# Designing a minibinder for a Pseudomonas DUF2383 domain-containing protein

Target sequence: MSGKADAFVDLIEVSRNGRTFYESAINAVSSPQLKALFSEMAQMKAGLVILLSSQTSLHGRQPANDSLFVSSFKVLYEQTRAALAEAGDTTYIQVLEESEDQLLHLLEQAIHDMPELEAKPLVQEQLQKAKLCHDHLLELKLRLNVA

Starting minibinder: MSEEKREVLEELIEELREEFEEEMEGVEGVSEEEKEELFEPLAEGVRKLAERTESAEELREGYKYVSPFIKIGMPLFKLLGKALKIKAEEEEEQ

The two are predicted to dock like this:
Amino acid sequence: MSGKADAFVDLIEVSRNGRTFYESAINAVSSPQLKALFSEMAQMKAGLVILLSSQTSLHGRQPANDSLFVSSFKVLYEQTRAALAEAGDTTYIQVLEESEDQLLHLLEQAIHDMPELEAKPLVQEQLQKAKLCHDHLLELKLRLNVA
Amino acid sequence: MSEEKREVLEELIEELREEFEEEMEGVEGVSEEEKEELFEPLAEGVRKLAERTESAEELREGYKYVSPFIKIGMPLFKLLGKALKIKAEEEEEQ
């Protein structure tokens, strides 16, 4: 059993937990721009879950049961949800952007470590969508920090 | 589990704790009990990895692929602790 399969299962579960977070976050913000961005993030995460779950490289693993770090992902998103309810826009947007930047690097690395995935056009399309969504979140963070 | 694998597991968890404590150094919004609650799920993930591997070499290789997941949360917990501390201080100043 290789750590690549473990990392892949954890990618699925962090994306699933992220989708749930962004779906609930839409109702926690009032800005139409934030609602649209969070909806876009939720859709991107849903696409990742569907795409990654369809790959047979899991070899008998079930993501909900076999994720090594699902408890850590739940804590991460629970804490971010609490910050969203308590702190101003700049602080929680910074947390979200830093999280998504690290998750994007992790996704890129996992795809690179699995050449059978890297070669698939649908995987590259989803990766590009993840990069675009991150760019939108980064742009928002920069506007808020400068203002 | 073999003696060699047990030694690697202990080494990896100790390295993880040292890195976690370094990242959380100076974070004031998070109690020591809260820090342990954040750390324990990470350590449990490494123990699960050890259960799925058969040798010390396999454990070490597996850790290399999953360690980025381990490290993704540490800077975020630091930022969240800072955010929650600022909010608590604002409430106490009333």
């Amino acid at each position: 059993m290789s750590g690549k399969a473990d990392a892949f299962v954890d990618l699925i579960e962090v994306s699933r937990n992220g989708r749930t977070f962004y779906e609930s976050a839409i109702n926690a913000v009032s800005s139409p721009q934030l609602k649209a961005l969070f909806s876009e993030m939720a859709q991107m995460k849903a696409g990742l879950v569907i795409l990654l779950s369809s790959q047979t490289s899991l070899h008998g693993r079930q993501p909900a049961n076999d994720s090594l770090f699902v408890s850590s992902f739940k804590v991460l998103y629970e804490q971010t949800r609490a910050a969203l309810a308590e702190a101003g826009d700049t602080t929680y947007i910074q947390v979200l952007e830093e999280s998504e930047d690290q998750l994007l690097h992790l996704l890129e690395q996992a795809i690179h470590d699995m050449p059978e995935l890297e070669a698939k056009p649908l995987v590259q399309e989803q990766l590009q969508k993840a990069k675009l969504c991150h760019d939108h979140l980064l742009e928002l963070k920069l506007r808020l920090n400068v203002a | 589990m073999s003696e060699e694998k047990r030694e690697v597991l202990e080494e990896l968890i100790e390295e993880l704790r040292e890195e976690f404590e370094e990242e959380m150094e100076g974070v004031e919004g998070v109690s020591e009990e809260e820090k342990e609650e954040l750390f324990e799920p990470l350590a449990e993930g490494v123990r699960k990895l050890a259960e799925r591997t058969e040798s010390a070499e396999e454990l070490r290789e597996g850790y290399k692929y999953v360690s980025p997941f381990i490290k993704i949360g540490m800077p975020l917990f630091k930022l969240l602790g800072k955010a929650l501390k600022i909010k608590a201080e604002e409430e106490e100043e009333q």

All structures and effects described here come from computation, not from experiment.

## Trial 1

Binder Pro41, which rests against target Ser71 and Ser72 from helix 2, goes to Ser. Relative to the starting design, predicted binding improves, and this variant becomes the running best.

Ser41 keeps both contacts and adds hydrogen bonds to target Ser72. Those bonds may help, as may removing a proline from a helix.

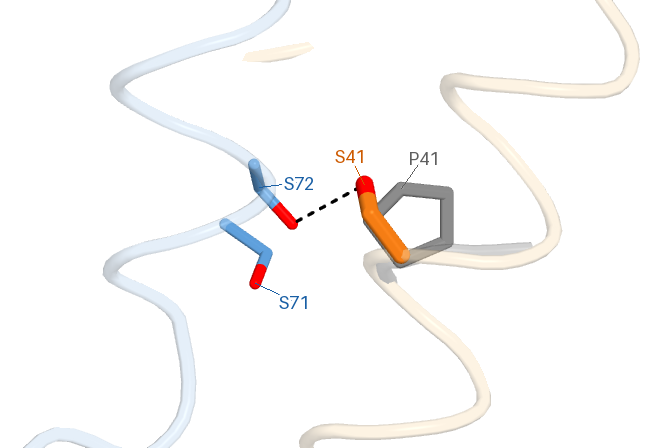
Pro41 to Ser beside target Ser71 and Ser72, with the old side chain gray, the new one orange and target residues blue. Throughout, dashed lines are the polar contacts of just the one model drawn; only those that persist from model to model count as bonds in the text.

## Trial 2

Binder Glu34, touching target Gln79, goes to Ser, and Arg52 goes to Leu. Arg52 forms a salt bridge with target Asp6, hydrogen-bonds to the Asp66 backbone and lies against Leu68, near the like-charged Arg61. Predicted affinity is greatly diminished versus the running best.

No reliable binding arrangement emerges. Leucine can make neither of arginine's polar interactions, a plausible cause, although Ser34 may contribute.

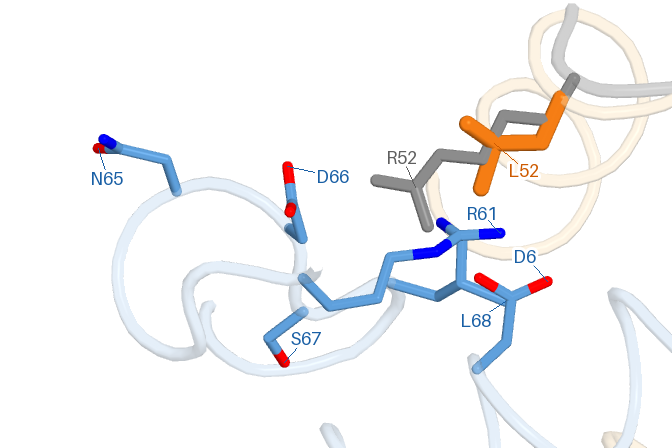
Arg52 to Leu, overlaid on the earlier pose, near target Asp6, Arg61, Asp66 and Leu68.

## Trial 3

Binder Val66 goes to Leu and Ala83 to Glu, both in helix 3. Val66 nestles among target Asp6, Ala7, Leu68 and Phe69, while Ala83 grazes Thr91 and Val95. As a result of these replacements, computed affinity decreases sharply.

The binder's placement becomes uncertain. Leucine may crowd a snug site, or glutamate may bring charge too near a nonpolar surface.

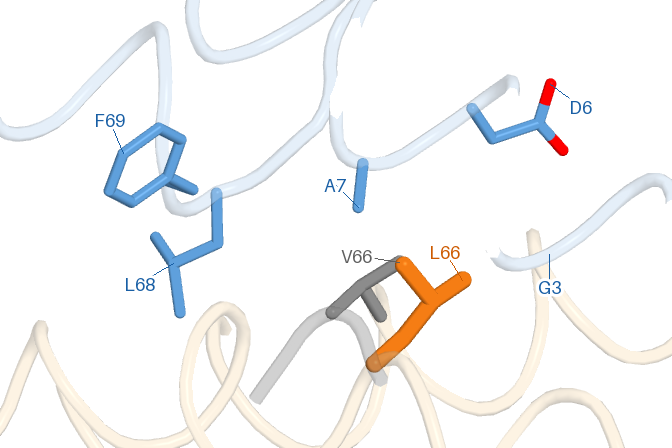
Val66 to Leu among target Asp6, Ala7, Leu68 and Phe69.

## Trial 4

Binder Leu79, lying on target Val95 and Glu98, goes to Asn, and Lys87, touching target Glu86, goes to Gly. In terms of binding the target, the pair is expected to make the binder far inferior to the running best.

No convincing complex forms in the model. Asparagine gives up hydrophobic surface and glycine tends to loosen helices, so either could be responsible.

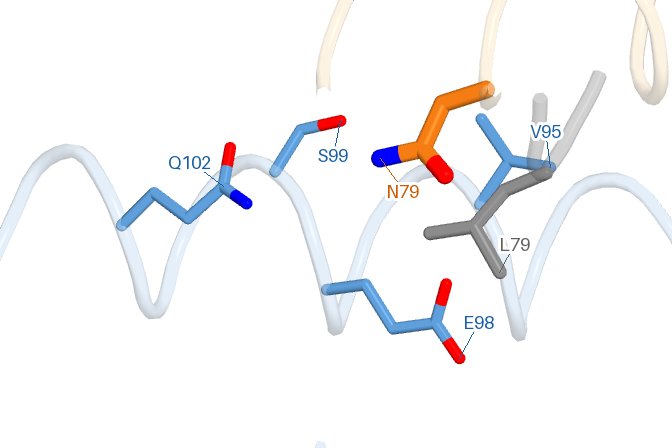
Leu79 to Asn near target Val95, Glu98, Ser99 and Gln102.

## Trial 5

Binder Tyr65, against target Gly3 and Lys4, goes to Leu, as does Ile70, against target Phe69. Relative to the running best, predicted binding deteriorates.

Both leucines keep the old partners, so the contacts do not explain the decline or show which replacement causes it.

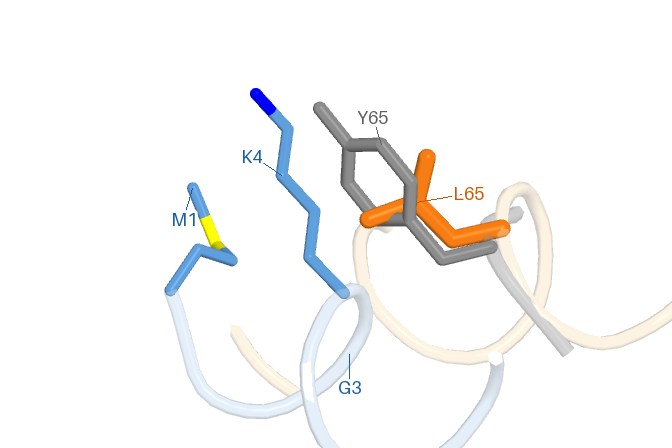
Tyr65 to Leu beside target Met1, Gly3 and Lys4.

## Trial 6

Binder Glu58 goes to Asp and Gly62 to Ala. The old residues only brush target Ser2 and Gly3, respectively. Modelled affinity falls far below that of the running best.

The binder has no dependable position on the target. Such light contacts hardly account for this, though aspartate is a poorer helix former than glutamate.

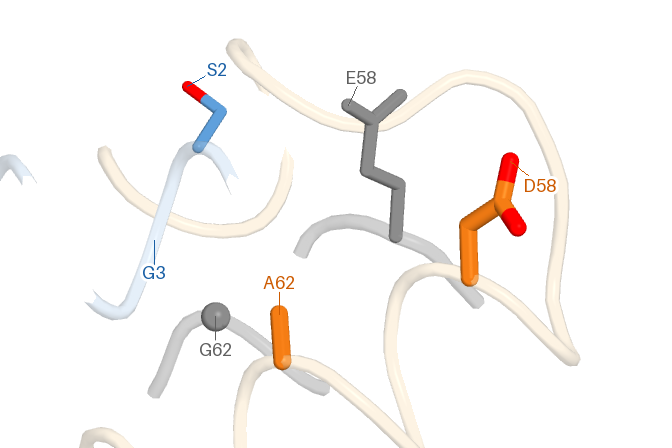
Glu58 to Asp and Gly62 to Ala near target Ser2 and Gly3.

## Trial 7

Binder Leu79, still on target Val95 and Glu98, goes to Gln. As a result, predicted affinity decreases steeply.

The docking is unresolved, and this time one replacement suffices. Together with the asparagine variant, this suggests that covering target Val95 takes a nonpolar side chain.

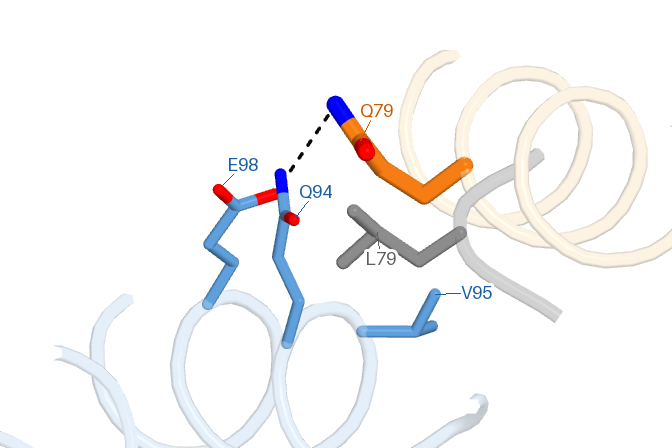
Leu79 to Gln near target Gln94, Val95 and Glu98.

## Trial 8

Binder Ile72, against target Leu103 and Leu106, goes to Leu. Binder Leu76, against the target's own Leu76 and Ser99, goes to Val. These replacements are expected to leave the binder much inferior to the running best.

No trustworthy arrangement is found. Both new residues are hydrophobic, so shape probably matters: one moves a branch point and the other shortens the side chain.

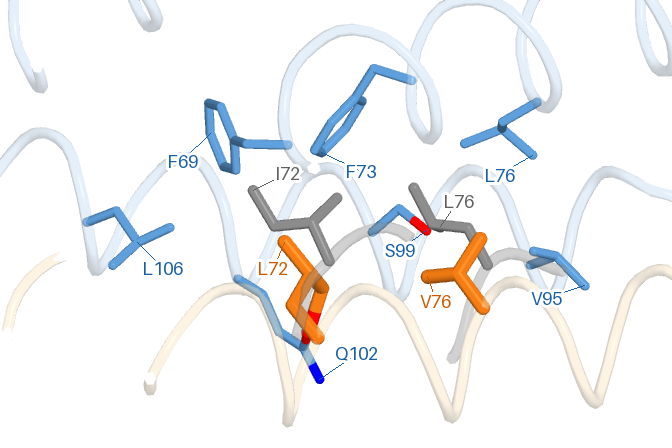
Ile72 to Leu and Leu76 to Val near target Phe73, Leu76, Ser99 and Leu106.

## Trial 9

Binder Phe69 goes to Met. Its ring sits among target Ala7, Asp10, Leu11, Phe69, Phe73 and Leu106. Relative to the running best, computed binding deteriorates severely.

The model cannot place the binder with confidence. Flexible methionine probably fills this largely hydrophobic pocket less well than a broad, rigid ring.

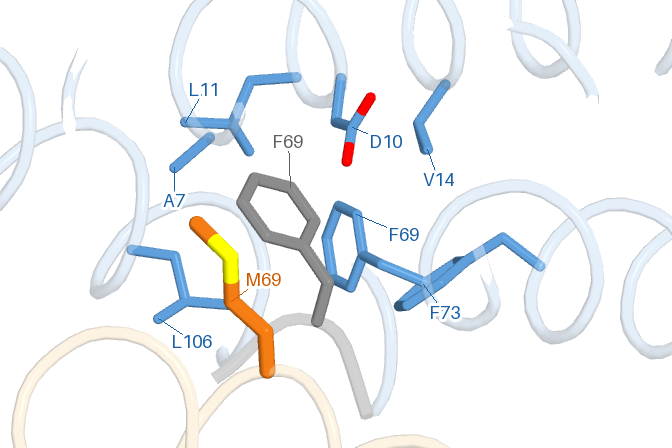
Binder Phe69 to Met among target Ala7, Leu11, Phe69, Phe73 and Leu106.

## Trial 10

Binder Tyr63, which has no lasting target contact, goes to Lys, and Tyr65, against target Gly3 and Lys4, goes to Leu. Predicted affinity is improved over the running best, and both replacements are carried forward.

Lys63 makes no stable contact either, and Leu65 keeps the same neighbors. Elsewhere, binder Pro68 and Phe69 reach target Ala110 and binder Lys71 meets target Leu106, while binder Phe69 leaves Leu106 and Lys87 leaves target Glu86. Helix 3 may simply sit better. Since Leu65 also appears in trial 5, its effect may depend on the accompanying replacement.

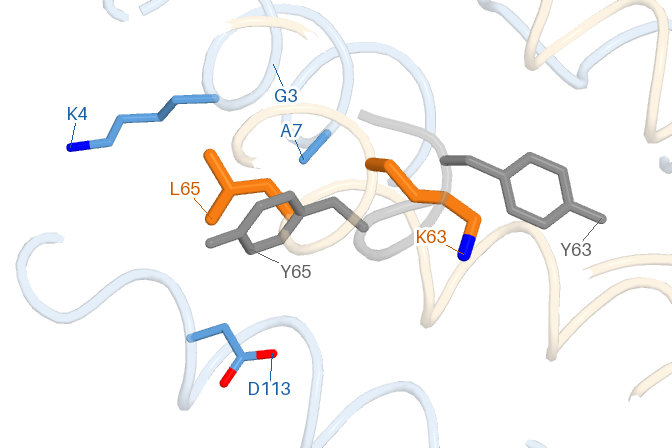
Tyr65 to Leu and Tyr63 to Lys, with target Gly3, Lys4, Ala7 and Asp113.

## Trial 11

Binder Arg52, still bonded to target Asp6 and the Asp66 backbone, goes to Lys. As a result, modelled affinity decreases drastically.

The complex is no longer well defined, although the positive charge remains. Arginine's longer reach and multiple hydrogen-bond donors probably let it engage both partners at once.

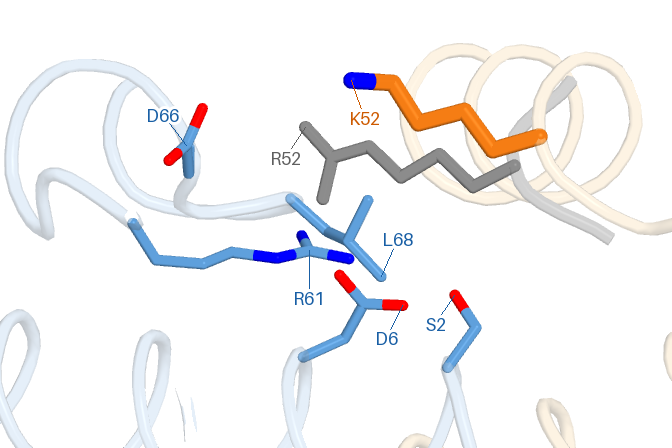
Arg52 to Lys, overlaid on the earlier pose, near target Asp6, Arg61, Asp66 and Leu68.

## Trial 12

Binder Arg52, the partner of target Asp6 and Asp66, goes to Glu, and Gly62, skimming target Gly3, goes to Ser. The pair is predicted to make the binder inferior to the running best.

Neither new residue holds a contact. The interface shifts: binder Leu65 trades target Gly3 and Lys4 for Asp6, binder Val66 leaves Asp6, and binder Ile72 gains target Asp10 and Leu11. Losing arginine's bonds is a likely cost, but why this variant suffers less than the lysine one is unclear.

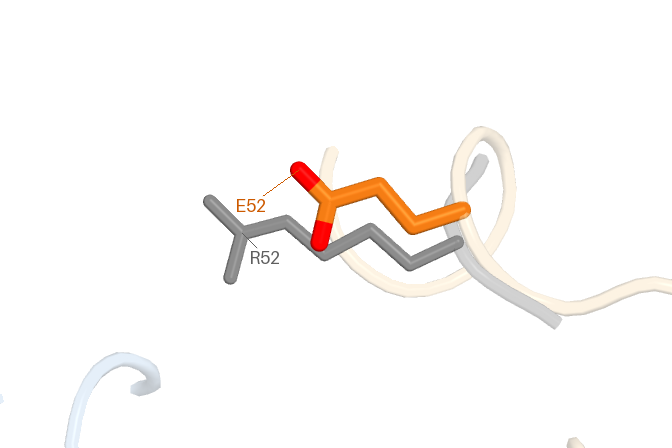
Arg52 to Glu, with the old binder overlaid on the new pose and no target residue close enough to draw.

## Trial 13

Binder Leu65, on target Gly3 and Lys4, goes to Phe, and Ile86, on target Thr91, goes to Val. Relative to the running best, predicted binding deteriorates markedly.

No clear binding mode remains. Bulk alone is a weak explanation, because position 65 earlier accommodates tyrosine. The shorter Val86 may matter, but its effect is not isolated.

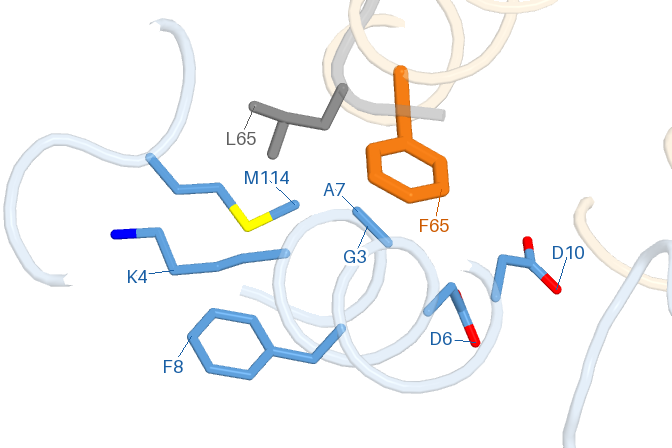
Leu65 to Phe, overlaid on the earlier pose, near target Gly3, Lys4, Asp6 and Ala7.

## Trial 14

Binder Ser41, hydrogen-bonded to target Ser72, goes to Lys. Binder Pro75, against target Gln102, Leu103 and Leu106, goes to Val. Computed affinity is greatly improved over the running best, and both replacements are kept.

Lys41 only grazes target Ser72, so that hydrogen bond appears dispensable. Val75 lies on target Ser99 and Gln102. Binder Arg52 is no longer close to target Arg61, while binder Leu65 and Val66 lose target Gly3 and Asp6, respectively. Removing a proline may regularize helix 3, and less charge repulsion may help, but neither replacement can be credited alone.

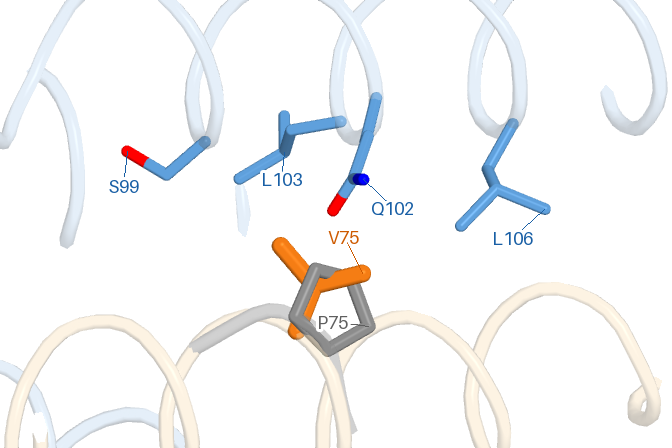
Pro75 to Val near target Ser99, Gln102, Leu103 and Leu106.

## Trial 15

Binder Glu61, with no persistent target contact, goes to Thr. Binder Lys82, which touches target Val95 and forms a salt bridge with Glu98, goes to Arg. With these replacements, predicted affinity roughly holds, and the running best stays as it is.

Thr61 brushes target Ser2. Arg82 preserves the salt bridge and hydrogen-bonds to the Val95 backbone, so either positive side chain seems to serve. Elsewhere, gains near the target's N-terminus may be offset by lost contacts with target Leu107 and Met114.

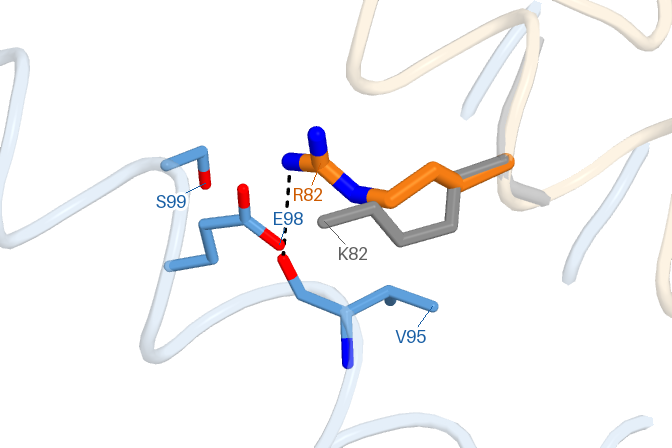
Lys82 to Arg beside target Val95, Glu98 and Ser99.

## Trial 16

Binder Leu84, resting on target Ala83, goes to Pro. The binder is expected to become far inferior to the running best.

Its position on the target cannot be settled. Proline lacks a backbone NH and probably distorts helix 3, besides removing leucine's nonpolar reach.

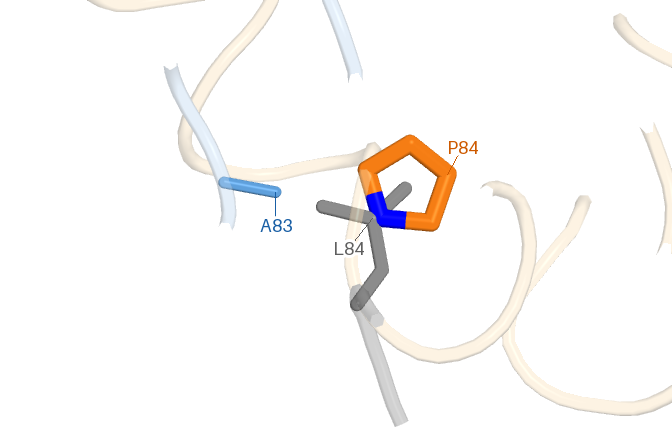
Leu84 to Pro, overlaid on the earlier pose, beside target Ala83.

## What the predictions favor

The overall best design comes from trial 14 and carries Pro41 to Lys, Tyr63 to Lys, Tyr65 to Leu and Pro75 to Val. Its interface is modelled confidently, and its predicted binding is far better than that of the starting design.

Final minibinder: MSEEKREVLEELIEELREEFEEEMEGVEGVSEEEKEELFEKLAEGVRKLAERTESAEELREGKKLVSPFIKIGMVLFKLLGKALKIKAEEEEEQ

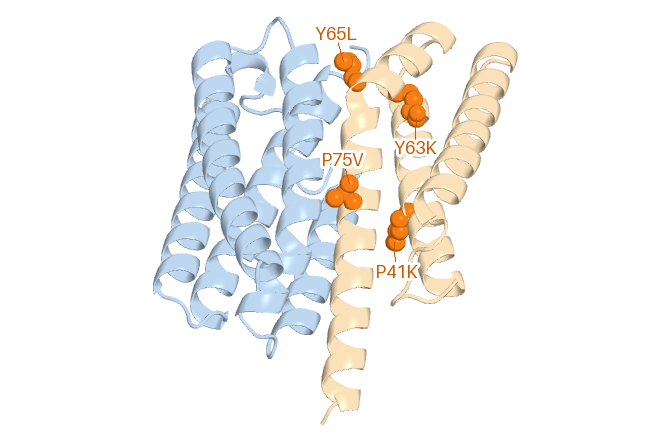
The final complex, with the target pale blue, the binder pale orange and side chains that differ from the start as orange spheres.

The predictions favor a continuous hydrophobic face on binder helix 3. Single replacements support an aromatic ring at binder position 69, by target Leu11 and Phe73, and nonpolar leucine at 79, over target Val95. Paired replacements suggest, less firmly, keeping binder Val66, Ile70, Ile72, Leu76 and Ile86.

Charged residues flank this face. Binder position 52 favors arginine specifically, for target Asp6 and the Asp66 backbone, whereas position 82 appears to accept lysine or arginine opposite target Glu98. Binder positions 41 and 63 tolerate lysine.

The changes to avoid are polar side chains at binder position 79, methionine at 69, loss of Arg52 and proline at 84. Even conservative replacements on the hydrophobic face call for caution.